# Mutating a minibinder against a WXG100 family protein

The surface covered by this binder consists of two helical stretches and the loop between them, on a WXG100 family type VII secretion target from Antribacter gilvus. It mixes aliphatic, aromatic and charged side chains. The 94-residue minibinder meets it mainly with its third and fourth helices.

Target sequence: MAEGGMWGLNVSQVRELGQRLTQKAEEVDQIVNQVSAQVESVSWKGPDAERFKNEWNSQHKTALKKAAESLREAGRNATKNAQMQEQTSNQS

Starting binder: DDKFWKKAKKKLKELADKADNPELARRVRELIDQLEGKDSPNELLNLLGDIADLAILLITEVDEELVDTLIKIMKKIVKKFKEAAKEEEEEEED

Computed backbone of the complex, before any changes:
Amino acid sequence: MAEGGMWGLNVSQVRELGQRLTQKAEEVDQIVNQVSAQVESVSWKGPDAERFKNEWNSQHKTALKKAAESLREAGRNATKNAQMQEQTSNQS
Amino acid sequence: DDKFWKKAKKKLKELADKADNPELARRVRELIDQLEGKDSPNELLNLLGDIADLAILLITEVDEELVDTLIKIMKKIVKKFKEAAKEEEEEEED
Repeated sequence: MAEGGMWGLNVSQVRELGQRLTQKAEEVDQIVNQVSAQVESVSWKGPDAERFKNEWNSQHKTALKKAAESLREAGRNATKNAQMQEQTSNQS
Repeated sequence: DDKFWKKAKKKLKELADKADNPELARRVRELIDQLEGKDSPNELLNLLGDIADLAILLITEVDEELVDTLIKIMKKIVKKFKEAAKEEEEEEED
């Protein structure tokens, strides 16, 4: 319980934000995998189903993967920023 | 289900009203309009694609509360998508 001072609270919040953003990116990846499995199911038939399979594979899946990567990058940047602030705040 | 969508739309309205980025706010309000009446697998997939496009805009302004809300909506869409696909399978039996 040594954390709780004003210094640790702000850095801890930024570090936790980084971890949460990374976890959300993993959740987006899981959604991509789940939808991909459903879209590739043969239970859908007809030209509308085939069109959406193509759009998913060529467009929407890529958009979600890019969003997940952006969340991961934001999470890494937040974690790195918190680490640098801890090192800098000790001394000049 | 209807309660989930009502709660999701209410949360998105709150986030749009609080957003500092006018383009993000506008896109979130457009998403709210698109959430109504989507029940077919094709419509749910299109809605998911629209959410994915919105999530890319978060690259410039990460709002954790908005991201969390969009993930919850996407998870609900996946659940409804699975349910709709299962119902179509059952109806095809002669």

All structures and binding outcomes here are computed rather than measured. Each variant is built on the running best, initially the starting binder, and its mutations are kept only if the prediction improves.

## M74Y

The binder receives M74Y, and the predicted outcome for binding is a large decline. Met74 on helix 4 rests against target Ile31 and Leu64, whereas the variant cannot be placed reliably. A rigid, hydroxyl-bearing ring may fit poorly where flexible methionine sits.

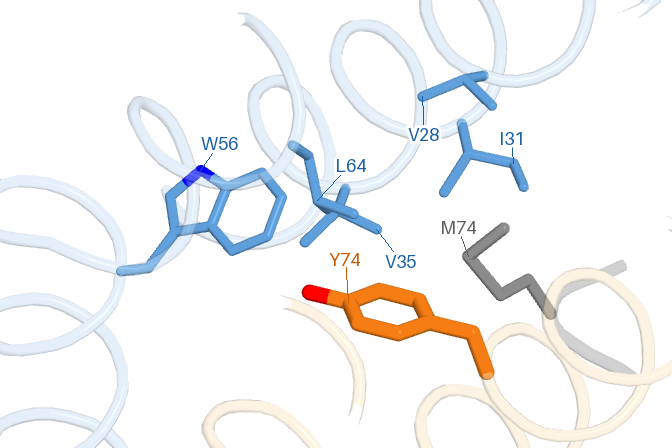
M74Y near target Ile31 and Leu64, with the old side chain gray, the new one orange and target residues blue. Each close-up shows one of several predicted models, with close polar atoms joined by dashes; the text follows the consensus of the predictions, so the two can differ.

## D68A

The modelled interaction between the target and the D68A variant suffers. Asp68 on helix 4 forms a salt bridge with target Lys24, which alanine only grazes. Binder Val62 and Glu64 also lose packing, suggesting that the charge pair steadies its surroundings.

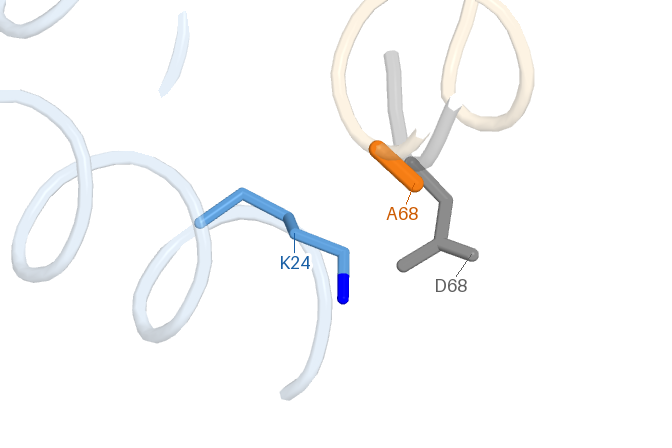
D68A beside target Lys24.

## A55V

A55V is predicted to enhance affinity. Ala55 on helix 3 scarcely reaches target Ala67, while valine meets both Ala67 and Leu71, probably filling spare hydrophobic space. Binder Asn46 also gains a hydrogen bond to target His60, although some packing elsewhere is lost. A55V is carried forward.

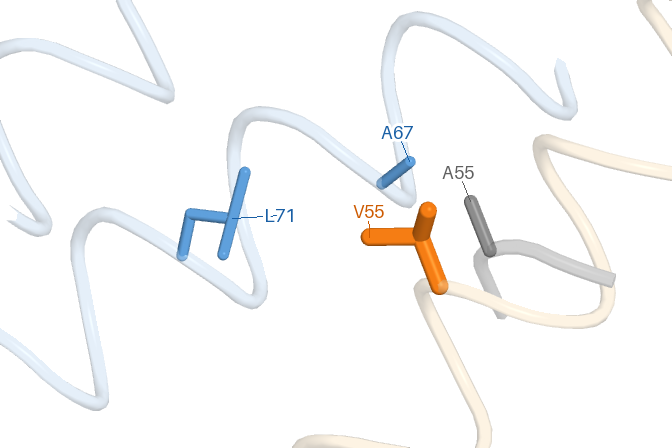
A55V with target Ala67 and Leu71.

## V55A/I59V/K80E/A85I

The V55A/I59V/K80E/A85I variant is expected to bind worse. The shorter side chains at 55 and 59 withdraw from target Ala67, Ser70, Leu71 and Ala74. Ile85 reaches target Val42 and Trp44, and position 80 has no lasting contact either way. Undoing the favorable Val55 is a likely contributor.

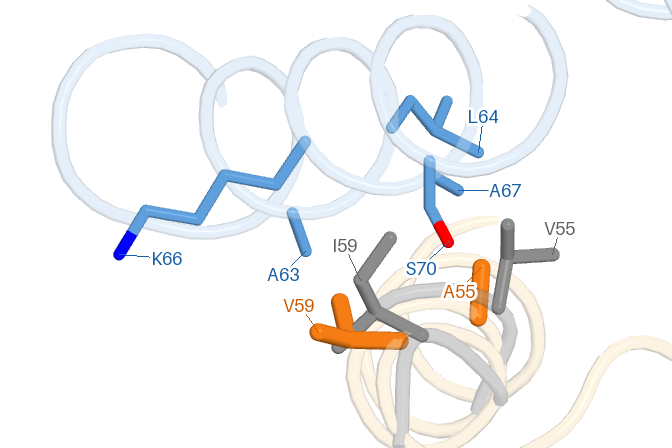
I59V and V55A near target Ala67 and Ser70, with the old binder laid onto the new pose.

## K82G

With K82G, the computed outcome is a decline. Lys82 only brushes target Gln34 and Gln38, so little direct contact is at stake. Glycine may instead loosen helix 4, consistent with binder Val67 and Ala85 both losing contacts.

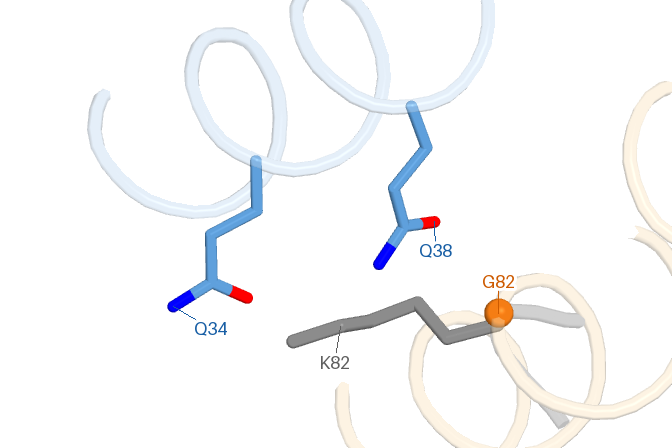
K82G beside target Gln34 and Gln38.

## A85F

The predicted interaction is essentially unaffected by A85F. Ala85 on helix 4 touches target Gln38, and phenylalanine adds target Val42, Trp44 and Phe52. The contacts do not explain why this broader coverage brings no gain.

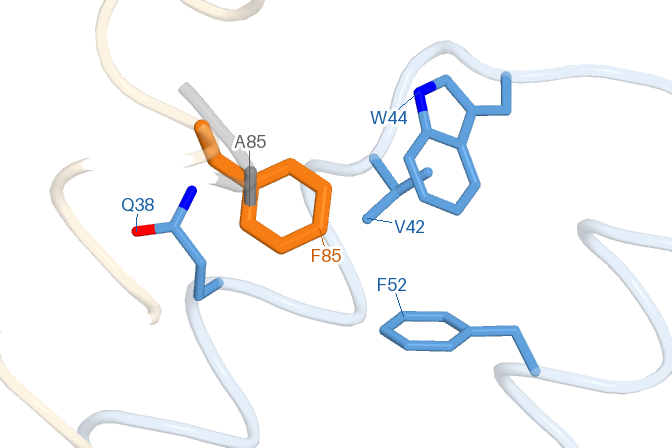
A85F among target Gln38, Val42, Trp44 and Phe52.

## E88V

E88V seems to leave computed affinity intact. Both side chains lie against target Trp44, suggesting that this site late in helix 4 does not need a charge.

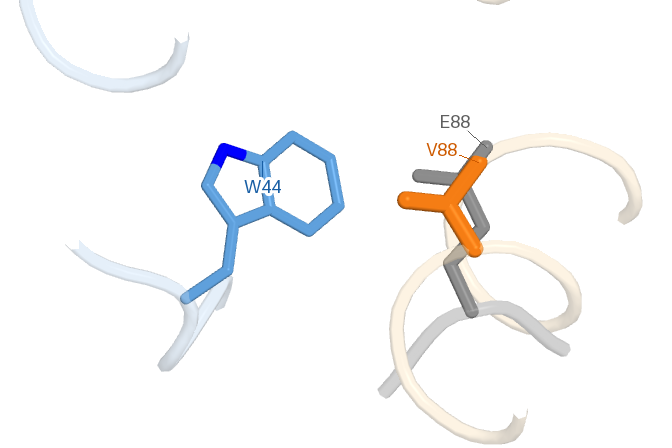
E88V beside target Trp44.

## P41L/L48D/E64K/E89A

The P41L/L48D/E64K/E89A variant is predicted to bind far worse. No dependable complex emerges. Glu64 normally pairs with target Arg20 and Lys24, which lysine would repel, and Asp48 would bring charge near hydrophobic target Val35 and Leu64. Replacing Pro41, against target Trp44 and Phe52, or Glu89, near the target loop, may also matter.

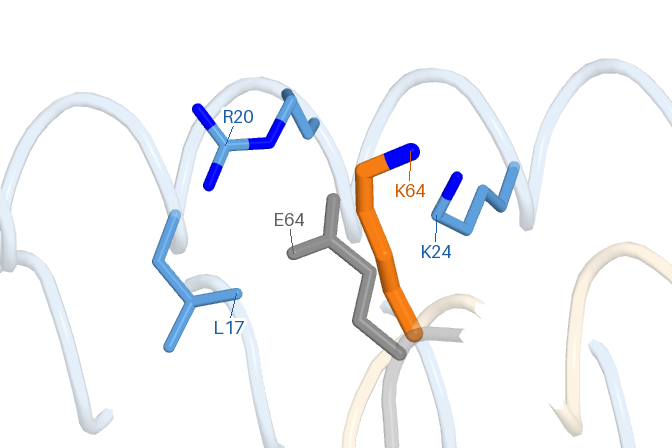
E64K near target Leu17, Arg20 and Lys24, with the variant laid onto the earlier design's pose.

## L54I/V67I/A85I

The binder receives L54I/V67I/A85I, and the predicted outcome is an improvement. Position 54 stays off the interface, and Ile67 keeps valine's contacts with target Lys24 and Leu71. Position 85 trades target Gln38 for hydrophobic Val42, while binder Glu89 gains a hydrogen bond to the backbone of target Ser43. The credit cannot be divided, and all three mutations are kept.

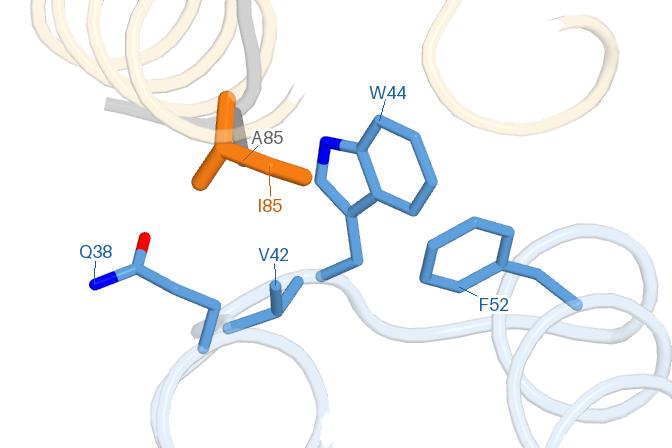
A85I with target Gln38, Val42, Trp44 and Phe52.

## G49S/F81L/E88V/E92Q

The modelled interaction benefits from G49S/F81L/E88V/E92Q. Ser49 on helix 3 supplies a hydrogen bond to target His60 that glycine lacks. Gln92 improves on glutamate's glancing contact, meeting target Trp44 and hydrogen bonding to the backbone of target Lys45. Leu81 retains target Val35 and Phe52 but releases Gln38 and Val39, and Val88 stays against target Trp44. The new hydrogen bonds plausibly help, though neither is tested alone. All four mutations join the running best.

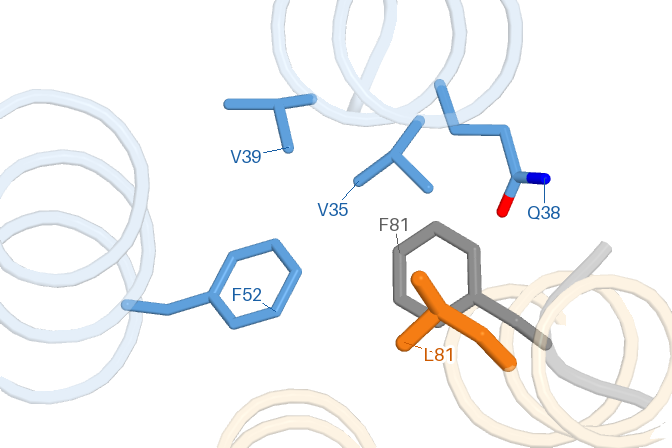
F81L among target Val35, Gln38, Val39 and Phe52.

## I56V

I56V appears to preserve predicted affinity. Either residue on helix 3 contacts target Lys66 and Ala67, so isoleucine's extra carbon seems dispensable.

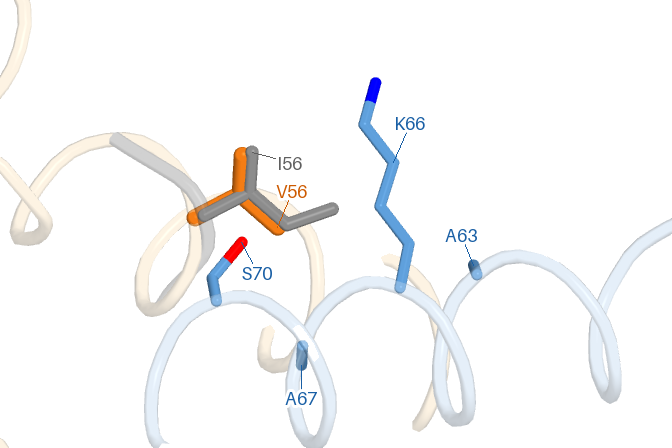
I56V near target Lys66 and Ala67.

## I59A

The I59A variant is expected to bind about equally well. Position 59 keeps target Ser70 and exchanges target Glu73 for Leu71, suggesting that this end of helix 3 needs little bulk.

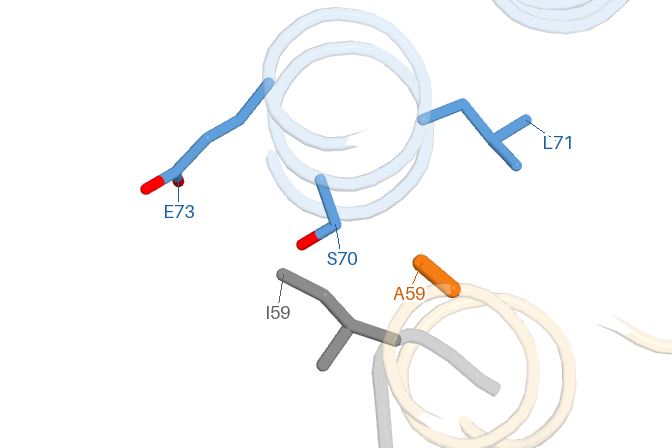
I59A with target Ser70, Leu71 and Glu73.

## L45F/V55D/I59L

With L45F/V55D/I59L, all on helix 3, computed binding declines. Phe45 adds target Val39 to leucine's aromatic partners, and Leu59 shifts from target Glu73 to Ala74. Asp55 loses target Leu71 and puts a charge in a hydrophobic site, a plausible cost. Binder Pro41 and Asn42 also lose contacts, perhaps displaced by the larger Phe45.

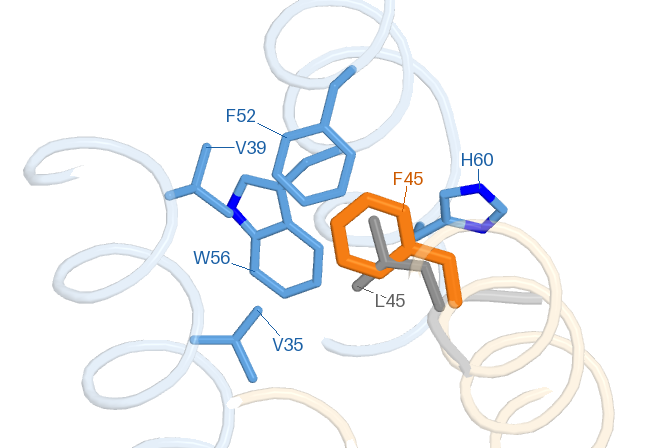
L45F among target Val39, Phe52, Trp56 and His60.

## N46W/V62A/K75R

The predicted interaction is little changed by N46W/V62A/K75R. Trp46 replaces a hydrogen bond to target His60 with packing against Gln59 and His60, and Ala62 in the binder's loop loses target Leu21. Arg75 preserves the salt bridge to target Glu27 and adds a hydrogen bond to target Gln30. Gains and losses may cancel.

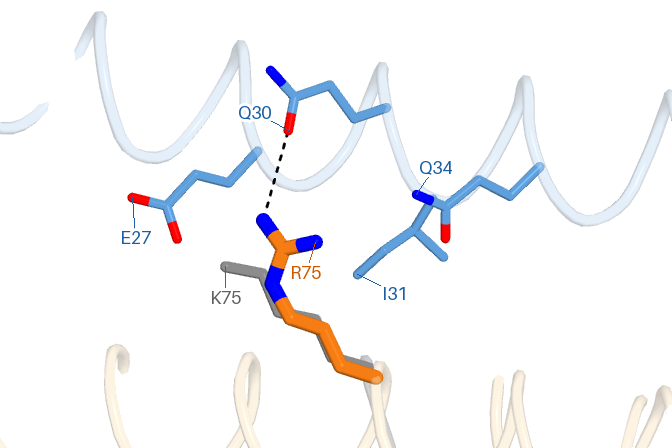
K75R near target Glu27, Gln30 and Ile31.

## A52K/D53A/V62A/E89D

A52K/D53A/V62A/E89D sharply diminishes modelled affinity. Lys52 still meets target Ala63 and Leu64, Asp89 still hydrogen bonds to target Ser43, and the new alanines have no steady partners. A long, charged residue at 52 may disturb helix 3, where binder Asn42 and Asn46 lose their hydrogen bonds, but the cause is not isolated.

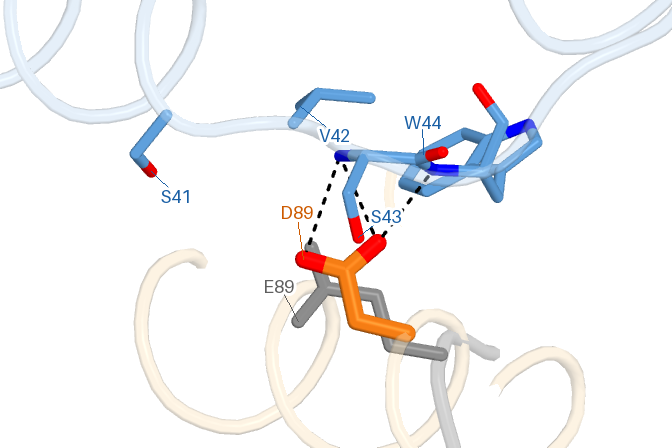
E89D beside target Ser43 and Trp44.

## N42S

The N42S variant is predicted to bind about as well as the running best. Asn42, early in helix 3, touches target Phe52 and hydrogen bonds to target Glu55. Serine hardly reaches either, so these contacts seem to contribute little.

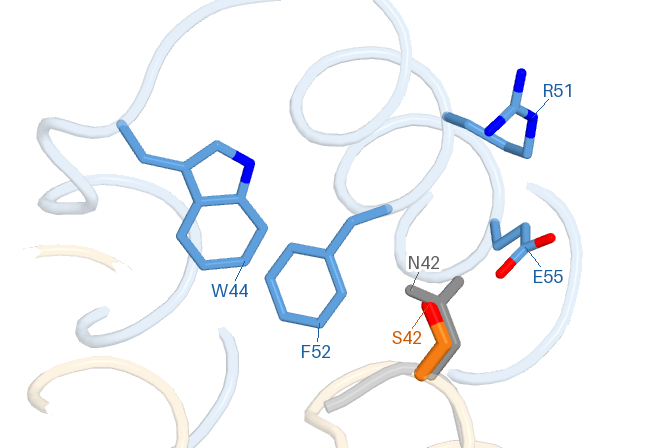
N42S near target Phe52 and Glu55.

## A52V/I85Q/E89A/Q92D

The binder receives A52V/I85Q/E89A/Q92D, and predicted binding falls steeply. Its placement becomes uncertain, leaving only the old contacts as a guide. Valine may crowd target Ala63 and Leu64, and Gln85 would bring polarity to target Val42 and Phe52. The changes at 89 and 92 could break hydrogen bonds to target Ser43 and Lys45.

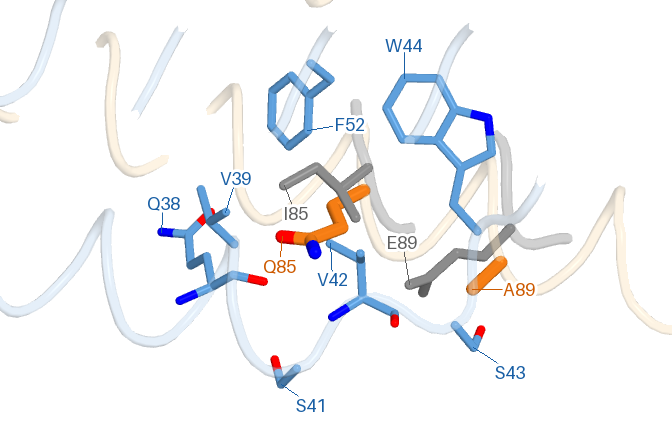
I85Q and E89A near target Val42, Ser43 and Phe52, with the variant laid onto the earlier design's pose.

## G49S/L54I/A55V/V67I/F81L/A85I/E88V/E92Q

The best design overall carries these mutations and is predicted to bind far better than the starting binder.

Final sequence: DDKFWKKAKKKLKELADKADNPELARRVRELIDQLEGKDSPNELLNLLSDIADIVILLITEVDEELIDTLIKIMKKIVKKLKEAIKEVEEEQED

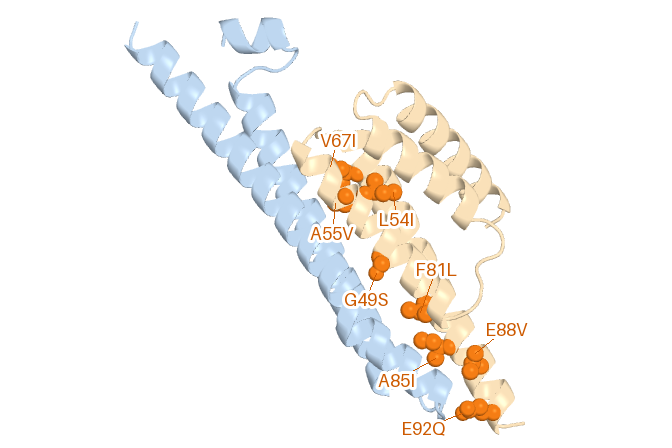
The final complex, with the target pale blue, the binder pale orange and side chains that differ from the start as orange spheres.

## What this target wants from a binder

On helix 3, the predictions favor valine at 55 against target Ala67 and Leu71, the only gain traced to a single mutation. The best design also has Leu45 among the target's aromatic rings, a small Ala52, and Asn46 and Ser49 hydrogen bonding to target His60. Binder positions 42, 56 and 59 each tolerate a smaller residue.

On helix 4, they favor acidic residues at 64 and 68, facing the basic patch of target Arg20 and Lys24, and nonaromatic hydrophobic residues at 67, 74, 81 and 85. Glu89 and Gln92 supply hydrogen bonds to the target loop. Several of these preferences rest on grouped mutations.

The predictions argue against tyrosine at binder position 74, glycine at 82 and removing the Asp68 salt bridge. Less directly, they disfavor charges at 48, 52 and 55, and charge reversal at 64. Extra contact alone, as with Phe85, need not improve predicted binding.